Nanobody mutants against a DUF2750 domain-containing protein

Target, a DUF2750 domain-containing protein: MKEQYLKNAEAFVGDVCDSLVLYGLFSEDNGWANCHAHDNSDAQAVYLFWSSEKLAKKLQNSEWADYKITAIELGVFLDSWLDGMQKQQVFAGLNWDENLYGLEIEAQVVKNSLLEKAQDISQNEAEELH

Starting nanobody, numbered sequentially along its chain: EVQLVESGGGVVQPGGSLRLSCAASGSPLSRYIMTWYRQAAGIERELIATILRSGKTGYVDSVKGRFTISRDNSENTMYLQMNSLRAEDTGLYYCAAYRRVEDTRSFYWGQGTLVTVSS

Backbone model:
């Protein structure tokens, strides 16, 4: 179970660096899908992201039926989202399963992992985003 | 600081193709992460394709394999080649340029070009 959650998070990083897009679930009334942190006492919330529409769709059909699958560009995620999340002690859930199981990951750790992977894409892009 | 003008929209039958252009002025578009968005009636503007300063491209799942984003730096123009068009591709298509300068994040938007896919 925990090994699978790590594999899901690793797949997110690899797939998003390849596709340059990631997904959340968004509602005009409620904002972005998030939940309470269970594994990290210092976390204010866990915001949820997926590397594919298919993965996000599983959650949309259960917890967030009224939310829309909404794409986020990787550069904006690295530069705007993760920096803001880190400042607010908001953690990330990456490719959580349909039962809302997965790792709660500090935003800076997510950013570092994505930037390391992104080095294989473009040095200029990594500097601009960071 | 950059101005963007989209063109190339029109009416096309399902299965058809269109090529959109995003002409940039005031700044080289190679300085920006360039992105195509679309807005269908009754929904929010959605990201569909992006091209990084390096030239690497990315696509949302729904258009992958059908749409191709590209850039011609000598013409200061970004393109979106749309093939195998579907009714759900109908909408207003915008190009956007993103750049971070120190702590300021800036998006620059065009005014959009309309694509209608109908029989």
């Amino acid at each position: 179970m925990k090994e699978q959650y790590l594999k899901n998070a690793e797949a997110f990083v690899g797939d998003v660096c390849d596709s340059l897009v990631l997904y959340g679930l968004f509602s005009e009334d409620n904002g972005w899908a998030n939940c309470h942190a269970h594994d990290n006492s210092d976390a204010q919330a866990v915001y949820l992201f997926w590397s594919s529409e298919k993965l996000a769709k599983k959650l949309q059909n259960s917890e967030w039926a009224d939310y829309k699958i909404t794409a986020i560009e990787l550069g904006v995620f690295l530069d705007s989202w993760l920096d803001g999340m880190q400042k607010q002690q908001v953690f990330a859930g990456l490719n959580w399963d349909e039962n809302l199981y997965g790792l709660e990951i500090e935003a800076q750790v997510v950013k570092n992992s994505l930037l390391e992977k992104a080095q294989d894409i473009s040095q200029n892009e990594a500097e601009e985003l960071h | 600081e950059v101005q963007l003008v989209e063109s190339g929209g029109g009416v096309v039958q399902p299965g058809g193709s269109l090529r959109l252009s995003c002409a940039a002025s005031g700044s080289p578009l190679s300085r920006y992460i360039m992105t195509w968005y679309r807005q269908a009636a009754g929904i929010e503007r959605e990201l569909i394709a992006t091209i990084l300063r390096s030239g690497k491209t990315g696509y949302v799942d729904s258009v992958k394999g059908r749409f191709t984003i590209s850039r011609d730096n000598s013409e200061n123009t970004m393109y979106l080649q749309m093939n195998s068009l579907r009714a759900e591709d109908t909408g207003l298509y915008y190009c956007a340029a993103y750049r971070r300068v120190e702590d300021t994040r800036s998006f620059y938007w065009g005014q959009g070009t309309l694509v209608t896919v109908s029989s």

All structures and binding effects here are computed predictions, not measurements.

1. Q: The starting binder, our first incumbent, takes Ile33 to Trp in CDR1, with Leu52 to Asn and Tyr59 to Ser in CDR2. Ile33 grazes target Glu73 and Gly75, Leu52 rests on target Leu20, and Tyr59 shares a backbone hydrogen bond with target Ser19. Would I regret ordering this mutant? A: No, predicted binding improves, and it becomes the incumbent. Trp33 lies against target Leu20, Glu73, Leu74, Gly75 and Ile121, Asn52 still meets Leu20, and Ser59 loses the backbone bond. Binder Lys56 gains a salt bridge to target Asp18. The large indole plausibly fills space that isoleucine leaves empty, though no change is tested alone.

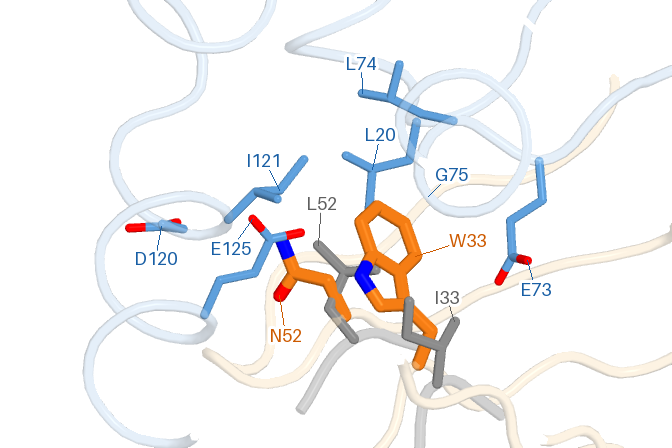
Ile33 to Trp and Leu52 to Asn, with old side chains gray, new ones orange, and target residues including Leu20, Glu73 and Ile121 blue. Dashes in these pictures mark polar contacts in a single prediction; the text follows the consensus of the predictions, so the two can differ.

2. Q: Binder Lys56 in CDR2 pairs with target Asp18 and touches Leu20, while Phe107 in CDR3 leans on target Val76. Gain, loss or no change from Lys56 to Pro and Phe107 to Pro? A: A large predicted loss. No reliable binding pose emerges, but proline removes a charge and an aromatic ring here, and may distort both loops.

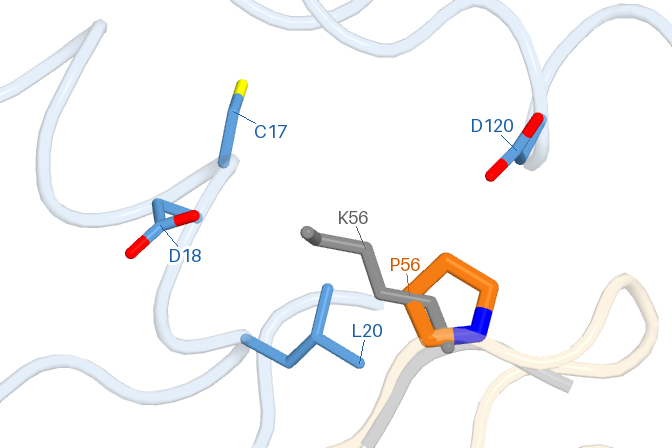
Lys56 to Pro, overlaid on the incumbent's pose, near target Asp18 and Leu20.

3. Q: Binder Tyr98 in CDR3 touches target Val76 and hydrogen-bonds to Asp79. Does Tyr98 to Gln, together with Lys56 to Tyr beside target Asp18, make the binder stickier? A: No, it is predicted to be far less sticky, and cannot be placed with confidence. Losing a positive charge beside an acid, an aromatic ring in CDR3, or both could be responsible.

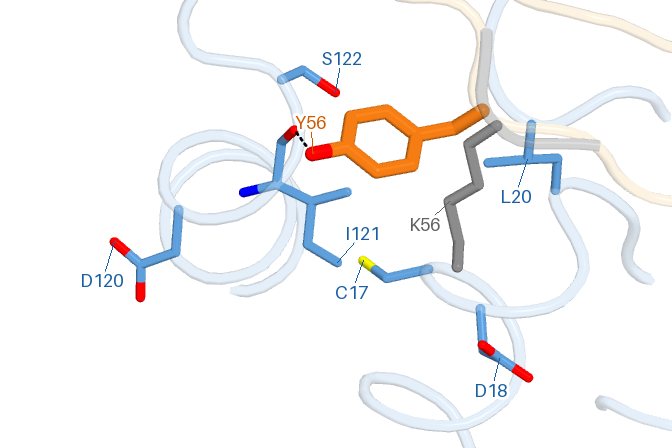
Lys56 to Tyr near target Asp18, Leu20 and Asp120.

4. Q: In CDR2, Arg53 touches target Asn124 and forms a salt bridge with Glu128, while Thr57 skims target Asp18, Ser19 and Leu20. Does the mutant with Arg53 to Thr and Thr57 to His bind more tightly than the incumbent? A: No, modelled binding is essentially unchanged, so the incumbent stays. Thr53 makes no lasting contact and His57 remains peripheral, suggesting that the arginine's salt bridge is dispensable in this pose.

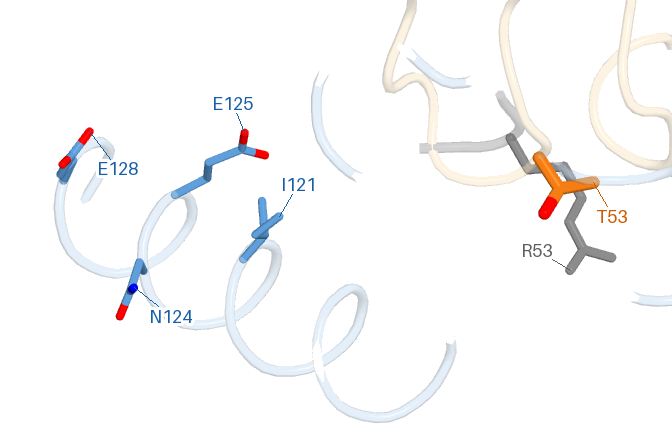
Arg53 to Thr near target Asn124, Glu125 and Glu128.

5. Q: Binder Gly58 brushes target Ser19 and Leu20, Tyr98 bonds to target Asp79, and Arg99 just reaches target Glu128. Do Gly58 to Asn, Tyr98 to Asn and Arg99 to His give a stronger or weaker binder? A: Much weaker, by prediction. Removing the ring at position 98 is again a suspect, but without a dependable pose, contacts cannot settle it.

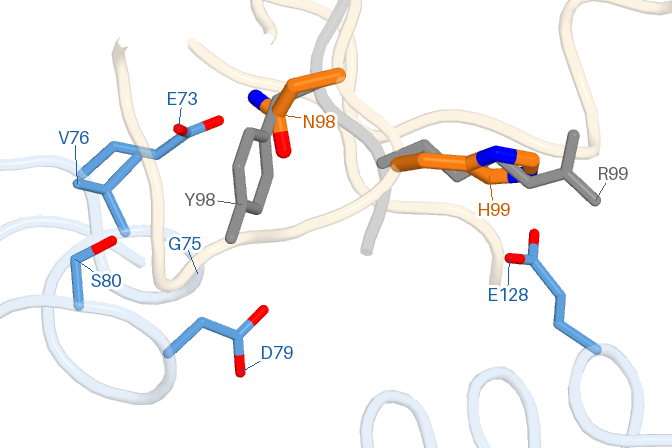
Tyr98 to Asn and Arg99 to His, overlaid on the incumbent's pose, near target Val76, Asp79 and Glu128.

6. Q: Binder Arg53 pairs with target Glu128, and Tyr98 meets target Val76 and Asp79. Is binding better after Arg53 to Ser and Tyr98 to Leu, or not? A: Not; it is predicted to be worse. Ser53 has no stable partner, Leu98 touches target Gly75 instead, and binder Arg105 loses its hydrogen bond to target Ser80 while settling against Asp79. Since position 53 tolerates threonine, the missing aromatic ring is the likelier cause.

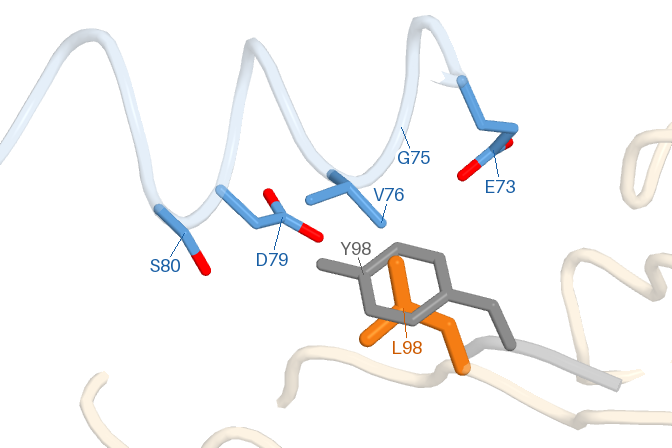
Tyr98 to Leu near target Gly75, Val76 and Asp79.

7. Q: Thr50 in CDR2 sits against target Leu20, while binder Arg53 and, faintly, Arg99 contact target Glu128. Would I regret ordering Thr50 to Ser, Arg53 to Ser and Arg99 to Tyr? A: Probably; computed binding gets far worse, and the pose is uncertain. Losing threonine's methyl group may loosen the packing, and losing both arginines may reduce attraction to this acidic target.

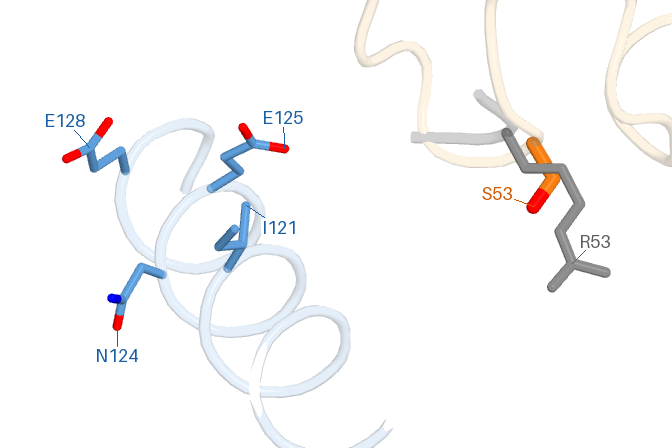
Arg53 to Ser near target Asn124 and Glu128.

8. Q: Binder Thr35 in CDR1 grazes target Glu73, Arg53 pairs with target Glu128, and Glu102 in CDR3 has no consistent contact. Gain, loss or no change from Thr35 to Tyr, Arg53 to Ser and Glu102 to Gly? A: A large computed loss, with no trustworthy structure to explain it. One possibility is that tyrosine is too bulky for position 35.

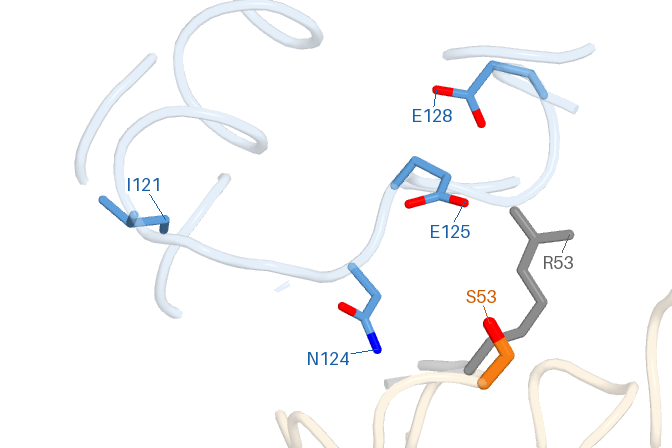
Arg53 to Ser with target Ile121, Asn124, Glu125 and Glu128.

9. Q: Binder Trp33, Asn52 and Lys56 all touch target Leu20, with Lys56 also bridging to Asp18. Do Trp33 to Arg, Asn52 to Phe and Lys56 to Trp make the binder stickier? A: No, far less sticky in the prediction, which finds no convincing pose. A charge on a largely nonpolar patch, new bulk nearby and the lost salt bridge could all contribute.

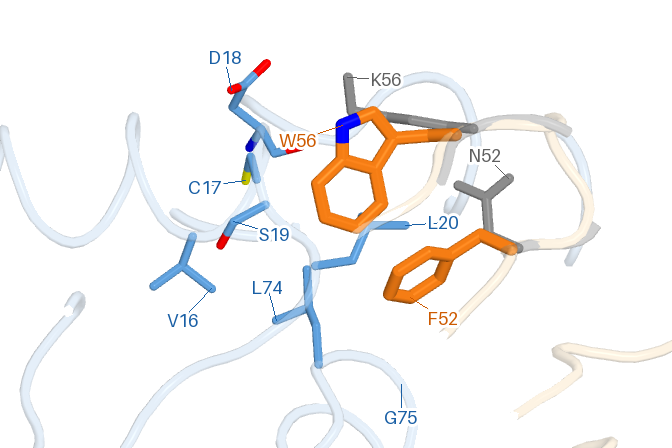
Lys56 to Trp and Asn52 to Phe, overlaid on the incumbent's pose, near target Asp18 and Leu20.

10. Q: Binder Thr50 and Lys56 both meet target Leu20, and Arg100 in CDR3 forms salt bridges with target Asp79 and Asp83. Does the mutant with Thr50 to Ile, Lys56 to Tyr and Arg100 to Lys bind more tightly? A: No; binding is expected to be much weaker, and its placement is unresolved. Tyrosine again removes the charge at position 56, and lysine may not reproduce arginine's broad grip on carboxylates.

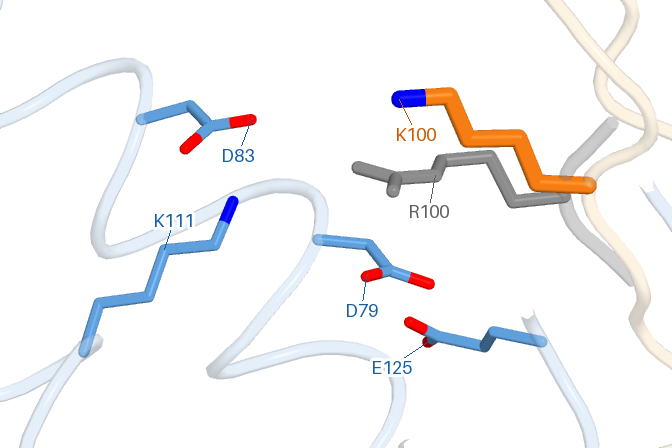
Arg100 to Lys, overlaid on the incumbent's pose, near target Asp79 and Asp83.

11. Q: In CDR3, Tyr98 contacts target Val76 and Asp79, while Arg105 hydrogen-bonds to target Ser80 and the Asp79 backbone and pairs with Asp83. Do Tyr98 to Phe and Arg105 to Phe give a stronger or weaker binder? A: Stronger, as modelled, and this mutant becomes the incumbent. Phe98 lies against target Glu73, Gly75 and Val76, and Phe105 against Val76, Asp79 and Ser80. Binder Thr35 now presses on target Glu73, while binder Arg53 disengages. Added packing may offset the lost polar bonds, and position 98 seems to need its ring more than its hydroxyl.

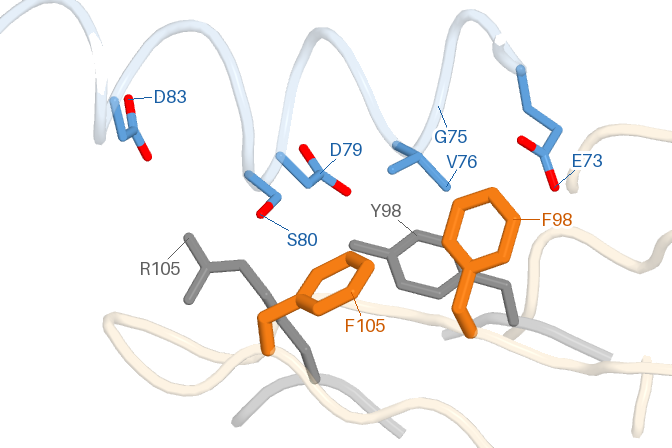
Tyr98 to Phe and Arg105 to Phe near target Val76, Asp79 and Ser80.

12. Q: Pro28 in CDR1 has no regular target partner, Trp33 covers target Leu20, Leu74 and Gly75, and Thr50 adjoins the same leucine 20. Is binding better after Pro28 to Tyr, Trp33 to Met and Thr50 to Asp, or not? A: Not; the prediction is far worse and leaves the pose in doubt. Methionine lacks the indole's flat face, and aspartate probably suits neither target Leu20 nor the nearby Glu73.

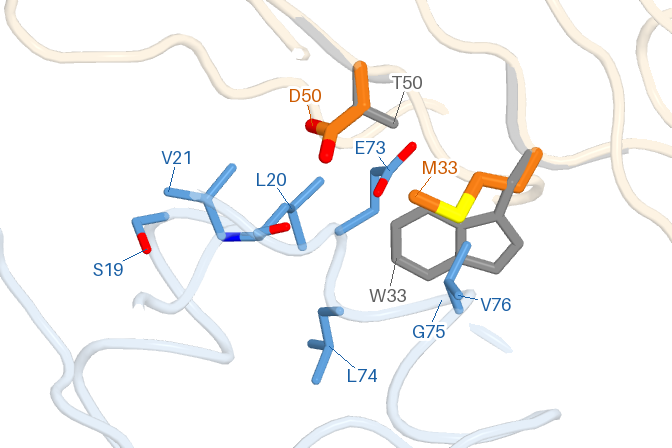
Trp33 to Met and Thr50 to Asp, overlaid on the incumbent's pose, near target Leu20 and Glu73.

13. Q: Binder Thr50 touches target Leu20, Arg53 is currently unengaged, and Arg100 holds target Asp83 and the Asp79 backbone. Would I regret ordering Thr50 to Val, Arg53 to Lys and Arg100 to Pro? A: Probably; predicted binding falls sharply, with no credible pose. Proline is the most drastic change, removing a salt bridge and constraining CDR3, though threonine's hydroxyl may also matter.

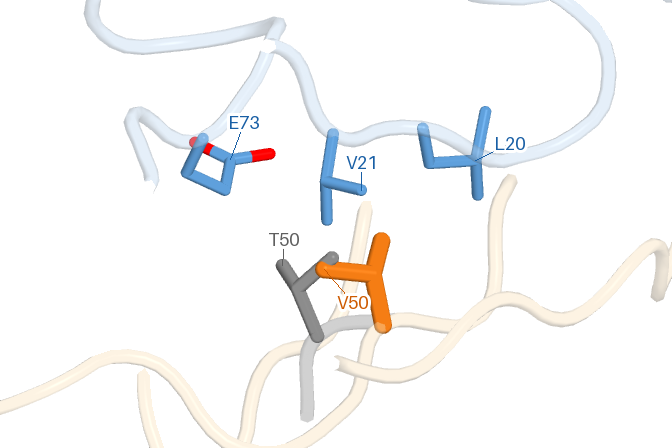
Thr50 to Val near target Leu20, Val21 and Glu73.

14. Q: Binder Arg53 lacks a steady partner, Ser59 skims target Ser19 and Val21, and Phe105 rests on target Val76, Asp79 and Ser80. Gain, loss or no change from Arg53 to Leu, Ser59 to Glu and Phe105 to Trp? A: A large modelled loss, with contacts too uncertain to read. The acidic target may repel a more negative binder, or tryptophan may crowd its site.

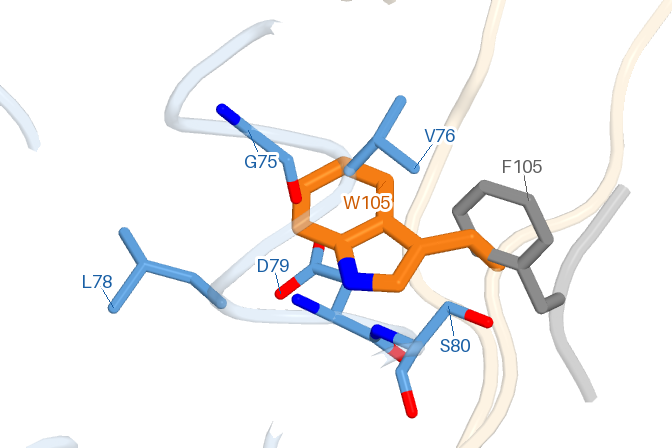
Phe105 to Trp, overlaid on the incumbent's pose, near target Val76, Asp79 and Ser80.

15. Q: Binder Asn52 touches target Leu20, Glu102 holds nothing consistently, and Phe105 covers target Val76, Asp79 and Ser80. Do Asn52 to Ile, Glu102 to Gly and Phe105 to Arg make the binder stickier? A: Yes, it is predicted to be stickier and becomes the incumbent. The pose shifts: Ile52 nestles against target Leu20, Asp120 and Ile121, the Gly102 backbone hydrogen-bonds to target Asn124, and Arg105 pairs with target Asp79. Binder Trp33 exchanges target Leu74 for Glu73, Ile121 and Gln123, while binder Thr35 and Tyr37 release Glu73. Better nonpolar packing and a more positive CDR3 may both help, but their shares cannot be separated.

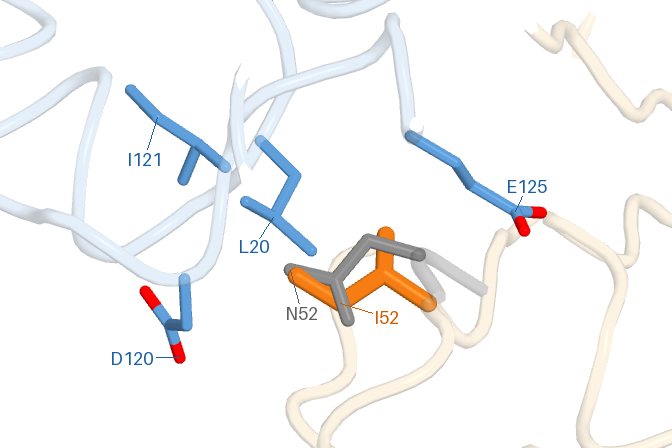
Asn52 to Ile near target Leu20, Asp120 and Ile121.

The best design overall is mutant 15: EVQLVESGGGVVQPGGSLRLSCAASGSPLSRYWMTWYRQAAGIERELIATIIRSGKTGSVDSVKGRFTISRDNSENTMYLQMNSLRAEDTGLYYCAAFRRVGDTRSFYWGQGTLVTVSS

It carries Ile33 to Trp, Leu52 to Ile, Tyr59 to Ser, Tyr98 to Phe and Glu102 to Gly. Its predicted binding is far better than the start's, with moderate confidence in the interface.

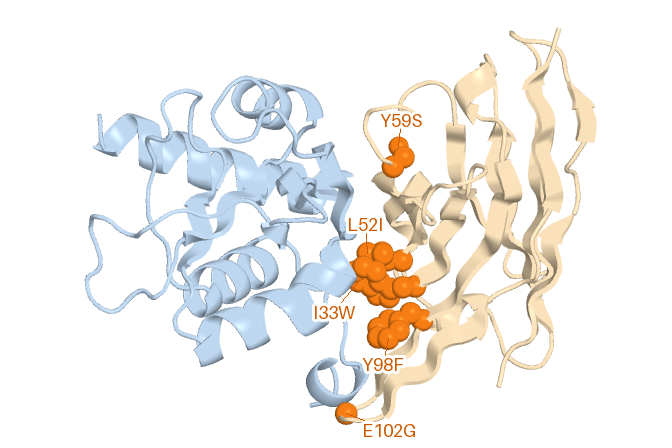
The final complex, with the target pale blue, the binder pale orange and side chains that differ from the start as orange spheres.

The predictions favor a binder that covers the target's nonpolar patch around Leu20, Gly75 and Ile121, using tryptophan at position 33, threonine at 50 and isoleucine at 52. They also favor an aromatic ring at binder position 98, near target Asp79.

Around that core, they favor positive side chains facing the target's acids. In the final model, binder Lys56 pairs with target Asp120, Arg100 and Arg105 with target Asp79, and Arg53 and Arg99 with target Glu125, although Arg53 appears dispensable in an earlier pose. Framework Leu47 and Asp61 extend the interface to target Val21 and Tyr23, respectively.

They disfavor prolines at contacting loop positions, added negative charge, bulky aromatics at binder position 56, and loss of the rings at 33 or 98. Because every mutant combines changes, each of these preferences remains an inference.